# Designing a nanobody against a DUF1667 domain-containing protein

The target, a DUF1667 domain-containing protein: MKLTCIVCPLGCDIEIEEDDGKILNISGYNCPRGKLFAQTEFFNPQRMVTTIVSLDGADHPYLPVISDGEVPKKKLKHCIELLKTTRVQAPVTMGDIVLENILDTGINIIAAKTATLEK

The starting nanobody, numbered sequentially along its chain: QVQLVETGGGLVQPGGSLKLSCAASGSTDSIISMGWYRQAPGKQRELVATMTSNGNPYSEDSVKGRFTISRDNAKNTVYLQMNSLKPEDTAVYYCNAYVRGKFVKQYWGQGTQVTVSS

Co-folded model of the target and the binder:
């Protein structure tokens, strides 16, 4: 399993030797944070949530949203399914919390764009 | 406003089963998801299972295959079928609803005790 470390500008090429869900070896990192990144990516990968929600009262029917942190990858599909049923009302300011603490992750979903009322 | 009432908790032997119910009342047409959390003594509340209003379920790994969430849209009720219960499933189980508005808000029930005797 190969990863590019994103925790610092070096962009280390990390290799994880694994067998049956266990790490045998991690190599290629140059700092403790790179090793931690590799372990986390192997056992509990994390992802940002980016999608759209339905929007009422604007001149367009959708609002782009993003998470304000990463969620476990295993929850990502259901986060998106929940957000498909979410509807917000204009006006909305970029950064407004659309949904707090999604799926008990401690992570909020926020507006990625300002949407004003339709004239 | 949404009110949530849980029923179905109780005492059960390991390996047994229970079915929890959560009935929603009030502004129920604004509910976008309903689900179950649990809190064991001395532990943080954790998500158990949830279902969107359009029927998409999710269960945490610790209960997957043993617990099944389902819903009755006409009654605004969600159920948690709990099979193969273990002592570590002992907790207060809370119903939760995500409700749309200016922002999405969460509503909670009072909780129902589930005890799995050793």
């Amino acid at each position: 399993m190969k990863l590019t470390c994103i925790v610092c500008p070096l962009g280390c090429d990390i290799e994880i030797e694994e067998d049956d869900g266990k790490i045998l070896n991690i190599s290629g990192y140059n700092c403790p944070r790179g090793k931690l990144f590799a372990q986390t990516e192997f056992f509990n990968p994390q992802r940002m949530v980016t999608t759209i929600v339905s929007l009422d009262g604007a001149d367009h029917p959708y609002l782009p949203v993003i998470s304000d942190g990463e969620v476990p990858k295993k929850k990502l599909k259901h986060c998106i399914e929940l957000l498909k049923t979410t509807r917000v009302q204009a006006p909305v300011t970029m950064g407004d919390i659309v949904l707090e603490n999604i799926l008990d992750t401690g992570i909020n979903i926020i507006a990625a764009k300002t949407a004003t009322l339709e004239k | 406003q949404v009110q949530l009432v849980e029923t179905g908790g109780g005492l059960v032997q390991p390996g047994g089963s229970l079915k929890l119910s959560c009935a929603a009342s009030g502004s129920t047409d604004s509910i976008i998801s309903m689900g179950w959390y649990r809190q064991a003594p001395g532990k943080q509340r954790e998500l158990v299972a949830t279902m969107t209003s359009n029927g998409n379920p999710y269960s945490e790994d610790s209960v997957k295959g043993r617990f099944t969430i389902s819903r009755d849209n006409a009654k605004n009720t969600v159920y948690l079928q709990m099979n193969s219960l273990k002592p570590e499933d002992t907790a207060v189980y809370y119903c939760n609803a995500y409700v749309r508005g200016k922002f999405v808000k969460q509503y909670w029930g009072q909780g129902t005790q589930v005890t799995v005797s050793s």

All structures here are computational predictions, and each outcome is calculated from the modelled interface rather than measured.

## CDR2 at the target's helix and CDR3 at its strands

Round 1 tests N56G in the binder's CDR2, where N56 rests against and hydrogen-bonds to E81 on a target helix. The predicted interaction is essentially unaffected, so the starting design remains the incumbent, the best design so far. Glycine makes no lasting contact, but binder Y58 now meets target E81 and binder K105 meets target E100. The hydrogen bond appears dispensable, perhaps because other contacts compensate.

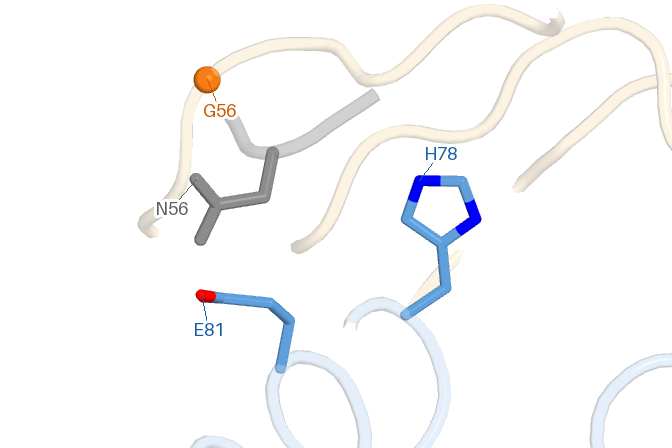
N56G beside target H78 and E81, with the old side chain in gray, the new residue in orange and target residues in blue. These views use one predicted model apiece and draw its polar contacts as dashes; the text follows the consensus of the predictions, so the two can differ.

Round 2 makes F103L in CDR3, replacing a ring that lies against target D96, I97 and V98. Carrying F103L, the binder is predicted to bind worse than the incumbent. Leucine only grazes I97 and V98, and a new hydrogen bond from the backbone of binder I32 to target T85 does not compensate. This surface probably needs the broad face of an aromatic ring.

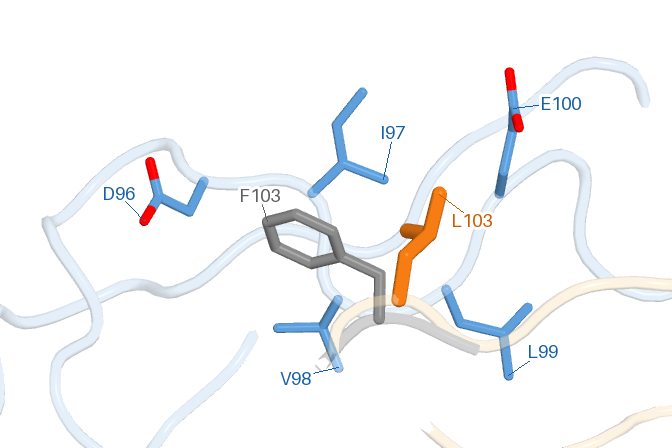
F103L beside the target segment from D96 to E100.

Round 3 introduces P57H at a CDR2 proline that just brushes target H78. After P57H, the modelled binder holds on about as tightly as the incumbent, which stays. Histidine finds no steady partner, so its ring seems to add little, although binder V104 picks up a contact with target T86.

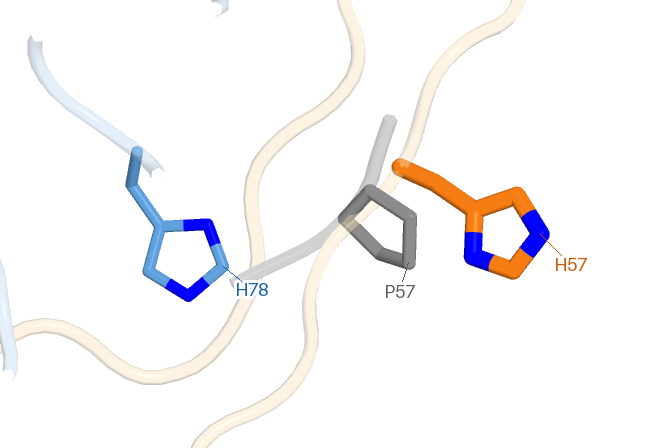
P57H near target H78.

Round 4 tries V104L in CDR3. The valine forms a backbone-to-backbone hydrogen bond with V98 in a target strand and leans on the adjacent L99. In predicted binding, the advantage goes to the incumbent by a wide margin. The variant cannot be placed reliably on the target, so its contacts are unknown. Compact, beta-branched valine suits an extended backbone, and the longer leucine may upset the pairing with the strand.

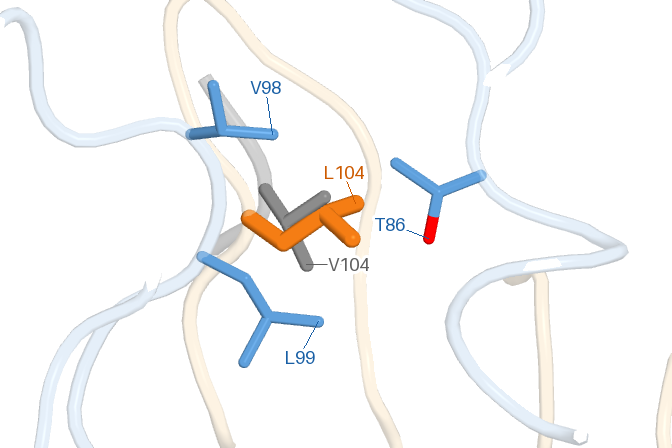
V104L with target T86, V98 and L99.

Round 5 tests N56Y, putting a large ring in place of the binder asparagine that bonds to target E81. Adding N56Y should make binding little different, and the mutation is not kept. Tyrosine spreads across target K77, H78 and E81 but gives up the hydrogen bond. Covering more of this polar surface apparently brings no net gain.

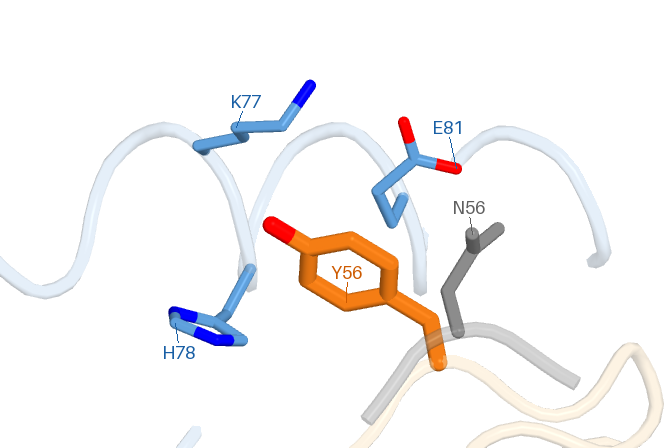
N56Y with target K77, H78 and E81.

Round 6 makes N54D at a CDR2 residue in glancing contact with target T85. The variant shows essentially unchanged predicted binding, and the incumbent stands. Aspartate touches T85 just as lightly, while binder V104 gains contact with target T86. The added negative charge probably has no partner to attract or repel.

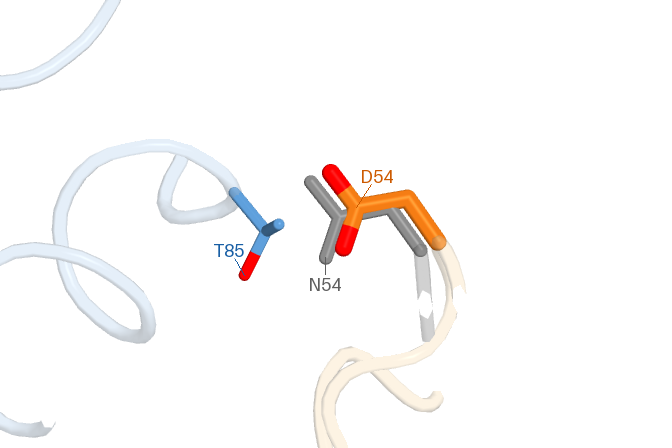
N54D beside target T85.

Round 7 introduces G101W in CDR3, where the glycine only skims target R87. The computed interaction between the target and this variant suffers. For all its bulk, tryptophan also only skims R87, and binder V104 again gains target T86. These contacts do not explain the decline, though the loop may need the backbone freedom that glycine allows.

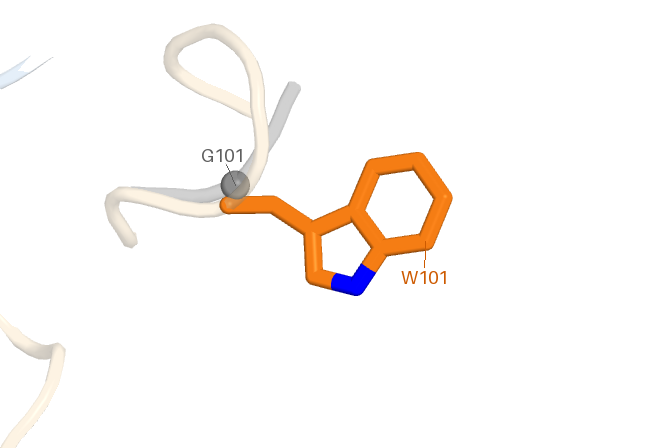
G101W in the binder's CDR3, with no target residue close enough to be drawn.

Round 8 tries F103Y, adding a hydroxyl to the binder ring that covers target D96, I97 and V98. Carrying F103Y, the binder is predicted to bind better, and this variant becomes the incumbent. Tyrosine lies against target I97, V98 and E100. Binder K105 also reaches E100, while binder K102 loses its hydrogen bond to the backbone of target P91. Set beside F103L, the result suggests that the ring matters and that a polar tip suits a patch bordered by acidic residues.

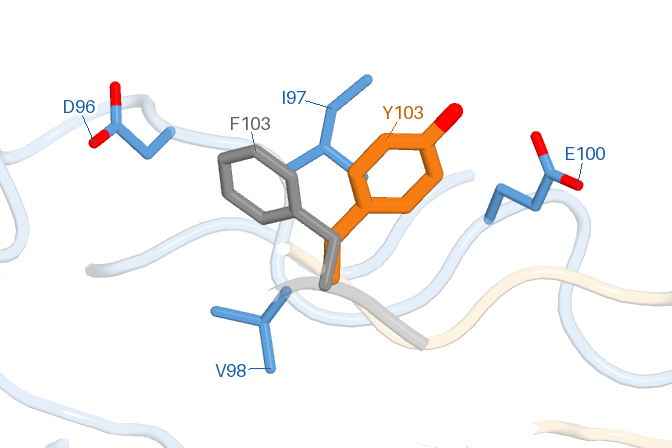
F103Y with target D96, I97, V98 and E100.

Round 9 adds V104S to the F103Y design, in which the valine pairs its backbone with target V98 and E100 and touches L99. After V104S, the binder is expected to hold on more loosely than the incumbent does. Serine keeps all of those contacts, but others rearrange: binder R45 loses a salt bridge to target D104, while binder L47 engages target L103 and D104. Backbone pairing alone seems insufficient. Neither serine nor leucine offers valine's combination of compact hydrophobic bulk and beta branching.

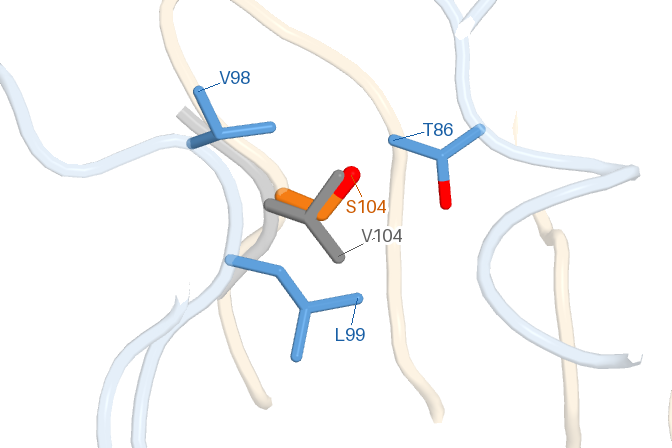
V104S with target T86, V98 and L99.

## The CDR2 face around target H78

Round 10 revisits N56Y, now with F103Y present and binder N56 still hydrogen-bonded to target E81. In predicted binding, the advantage lies with the incumbent. Tyrosine again covers target K77, H78 and E81. Binder E60 gains a salt bridge to target K74, and binder T52 leaves target T85. The local contacts match those of round 5 and do not explain the different outcome, which suggests that a mutation's effect depends on the design that receives it.

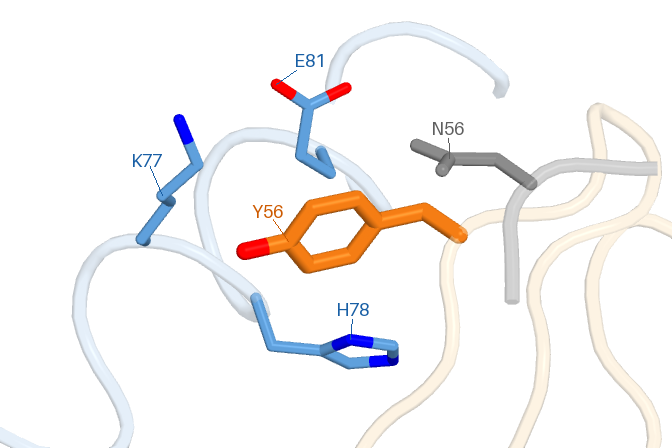
N56Y in the F103Y design, with target K77, H78 and E81.

Round 11 tests T50Q at a CDR2 threonine that hydrogen-bonds to target H78. Adding T50Q should leave binding about the same, so the incumbent is retained. Glutamine loses that bond and makes only faint contact with target L82 and L103. This polar link to the helix, too, seems to contribute little.

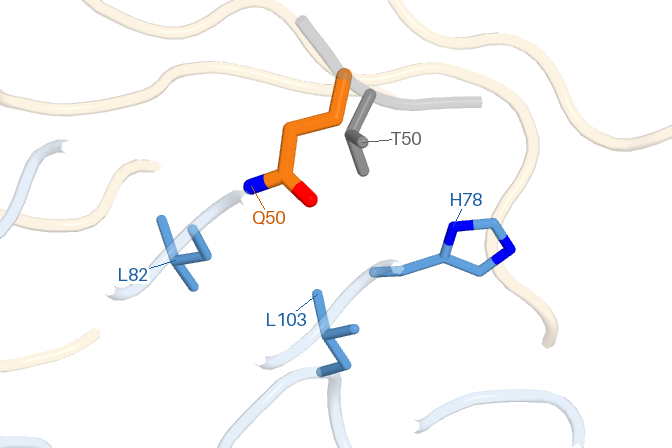
T50Q among target H78, L82 and L103.

Round 12 makes P57I at a binder proline that now has no stable contact with the target. The variant shows better predicted binding and becomes the incumbent, carrying F103Y and P57I. Isoleucine has no stable contact either. Elsewhere, binder N56 settles against target E81 and binder E60 forms a salt bridge with target K74, while binder T52 and R100 draw away from target T85 and R87, respectively. The benefit is probably indirect. Histidine did not help earlier, so isoleucine's preference for an extended backbone may matter more than the removal of proline.

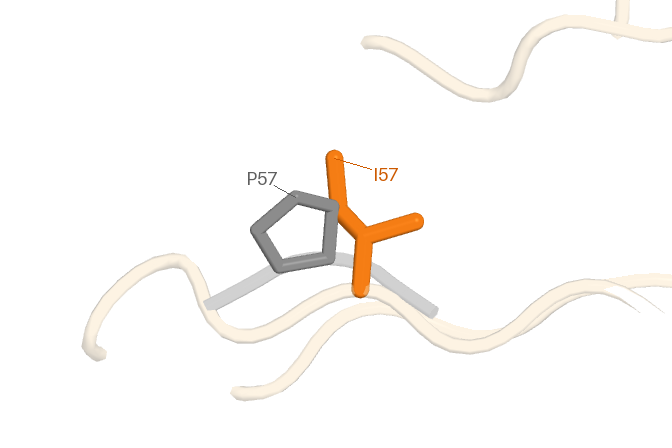
P57I in the binder's CDR2, with no target residue near enough to be drawn.

## Around target L82 and the loop from N101 to D104

Round 13 introduces Q106H in CDR3. The glutamine lies against target E100 and N101, hydrogen-bonding to E100 through its backbone and also bonding to N101. The predicted interaction suffers greatly. Histidine keeps the backbone bond and still touches N101, but loses the N101 hydrogen bond and the packing against E100. A new bond from binder R100 to the backbone of target T85 does not offset this. A rigid imidazole probably cannot match the reach and geometry of glutamine's flexible amide.

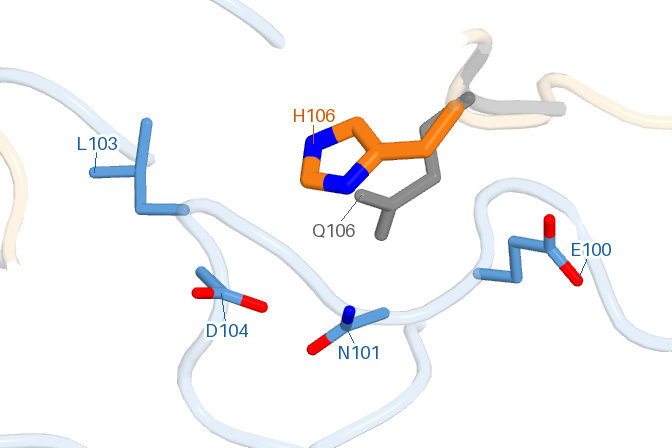
Q106H with target E100, N101, L103 and D104.

Round 14 tries S33G in CDR1, where the serine lightly touches target L82. Carrying S33G, the binder is predicted to bind like the incumbent, which stays. Glycine is equally marginal to L82. Other contacts are traded: for example, binder T52 gains target H78 and E81, while binder Y103 loses target I97. The serine side chain seems to do little for binding.

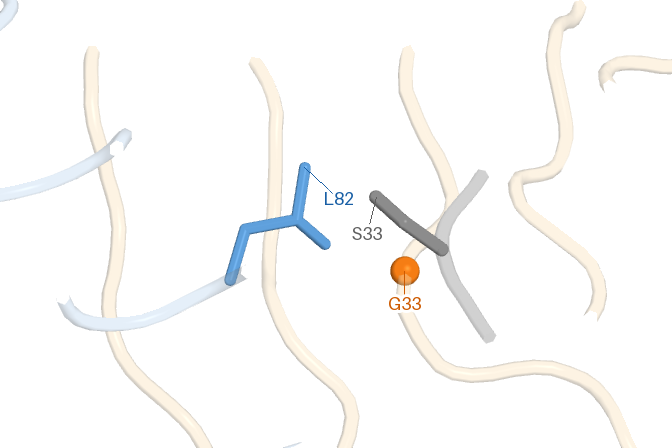
S33G near target L82.

Round 15 tests Y98L in CDR3. This tyrosine sits against target L82 and L99 and hydrogen-bonds to the backbone of target N101 and L103. After Y98L, the modelled binder holds on more loosely than the incumbent does. Leucine retains only the L82 contact, and the binder shifts on the target. Binder L47 gains contacts with target L103 and D104, but the salt bridges from binder R45 and E60 to target D104 and K74 disappear. Tyrosine likely anchors the pose by touching helix, strand and loop at once, which a shorter side chain without a hydroxyl cannot do.

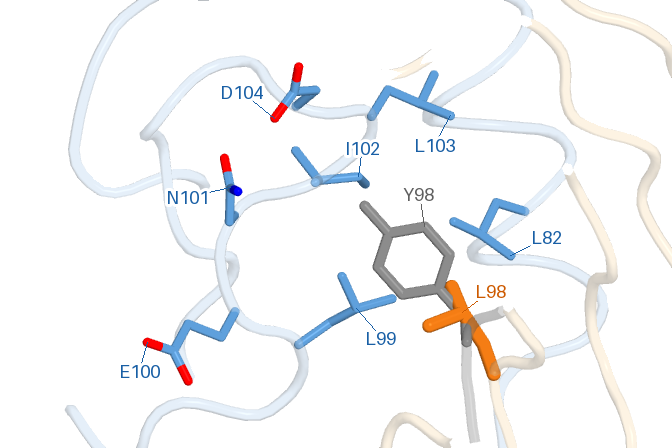
Y98L with target L82 and the target segment from L99 to D104.

## Along the target's helix toward R87

Round 16 makes N56R, placing a positive charge where the binder's asparagine rests on target E81. Against the incumbent, predicted binding is a tie, and the mutation is set aside. Arginine scarcely reaches E81 and forms no salt bridge. A nearby opposite charge may be too little to hold such a long, flexible side chain in place.

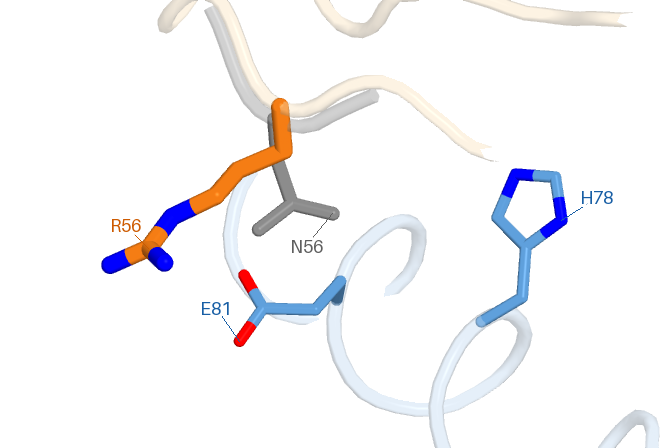
N56R beside target H78 and E81.

Round 17 introduces Y58N at a CDR2 tyrosine lying against target H78. Adding Y58N should make no real difference to binding, and the incumbent remains. Asparagine still contacts H78. Binder Q106 gains a hydrogen bond to the backbone of target N101, while binder E60 loses its salt bridge to target K74. Unlike the rings at binder positions 98 and 103, this one appears replaceable.

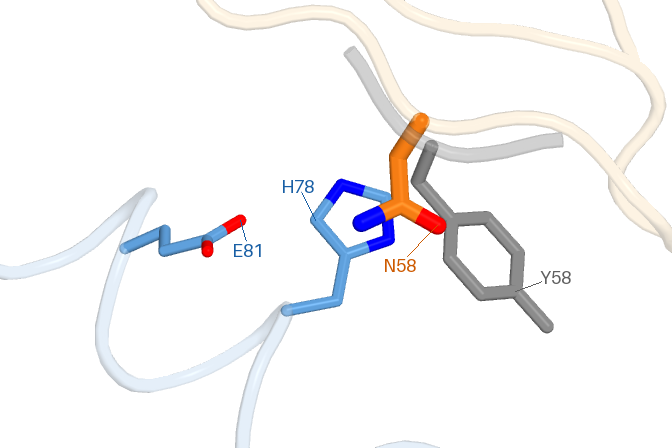
Y58N with target H78 and E81.

Round 18 tries R100N at a CDR3 arginine that only grazes target R87. The variant shows better predicted binding and becomes the incumbent. Asparagine hydrogen-bonds to the backbone of target T85 and R87 and fits against T86 and R87. Among other shifts, binder T52 gains target L82, and binder Y98 loses its bond to target N101. The short amide probably suits the available backbone groups, and removing a positive charge beside the target's arginine may also help.

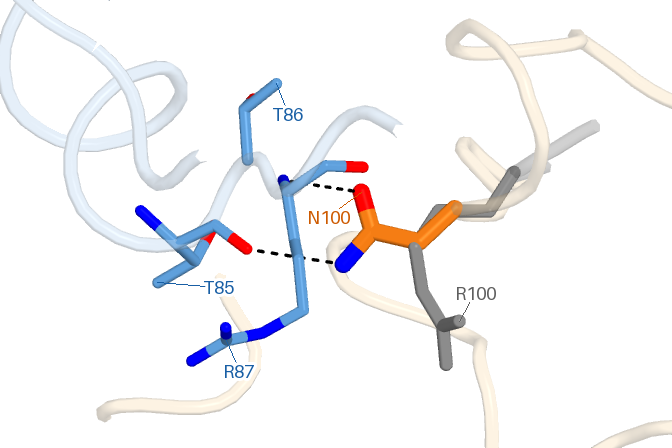
R100N with target T85, T86 and R87.

## The whole interface

The best design carries F103Y, P57I and R100N. It is predicted to bind far better than the starting nanobody, and its interface is modelled with confidence.

Its sequence: QVQLVETGGGLVQPGGSLKLSCAASGSTDSIISMGWYRQAPGKQRELVATMTSNGNIYSEDSVKGRFTISRDNAKNTVYLQMNSLKPEDTAVYYCNAYVNGKYVKQYWGQGTQVTVSS

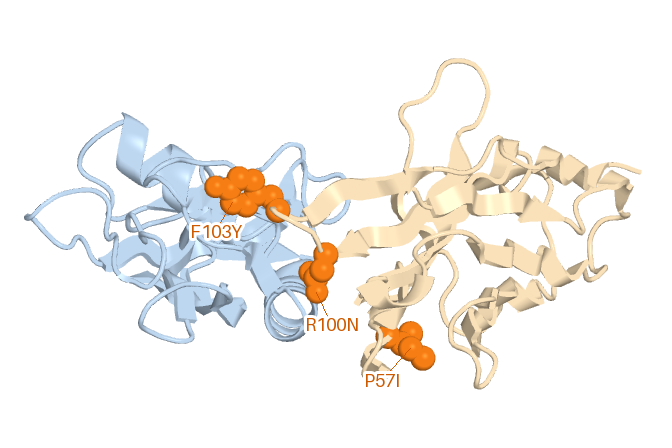
The final complex, with the target in pale blue, the binder in pale orange and the side chains changed by P57I, R100N and F103Y as orange spheres.

The predictions favor a binder whose CDR3 closely matches the target's strands and neighboring loops. Binder position 98 favors tyrosine, which spans target L82 and L99 and bonds to the backbone of L103. Position 100 favors a short amide that reaches the backbone of target T85 and R87. Position 103 favors an aromatic ring with a polar tip: in the final model, this tyrosine contacts target V88, V92 and V98 and hydrogen-bonds to D96. Position 104 favors valine, paired with target V98, and position 106 favors glutamine beside target E100.

The side facing the helix is more tolerant. Binder positions 33, 50, 54 and 58 each accept the substitution tried, and position 56 accepts glycine or arginine, all without predicted gain. Position 57 favors isoleucine despite making no steady contact. Binder I32 rests on target L82, T85 and T86, and framework residues R45 and E60 form salt bridges with target D104 and with K74 and K75, respectively, though no mutation tests these contacts directly.

The predictions argue against replacing the binder's rings at 98 or 103 with leucine, putting tryptophan at G101, using serine at 104, or combining N56Y with F103Y. They argue most strongly against V104L and Q106H, both at positions where the binder lies along the target's strand.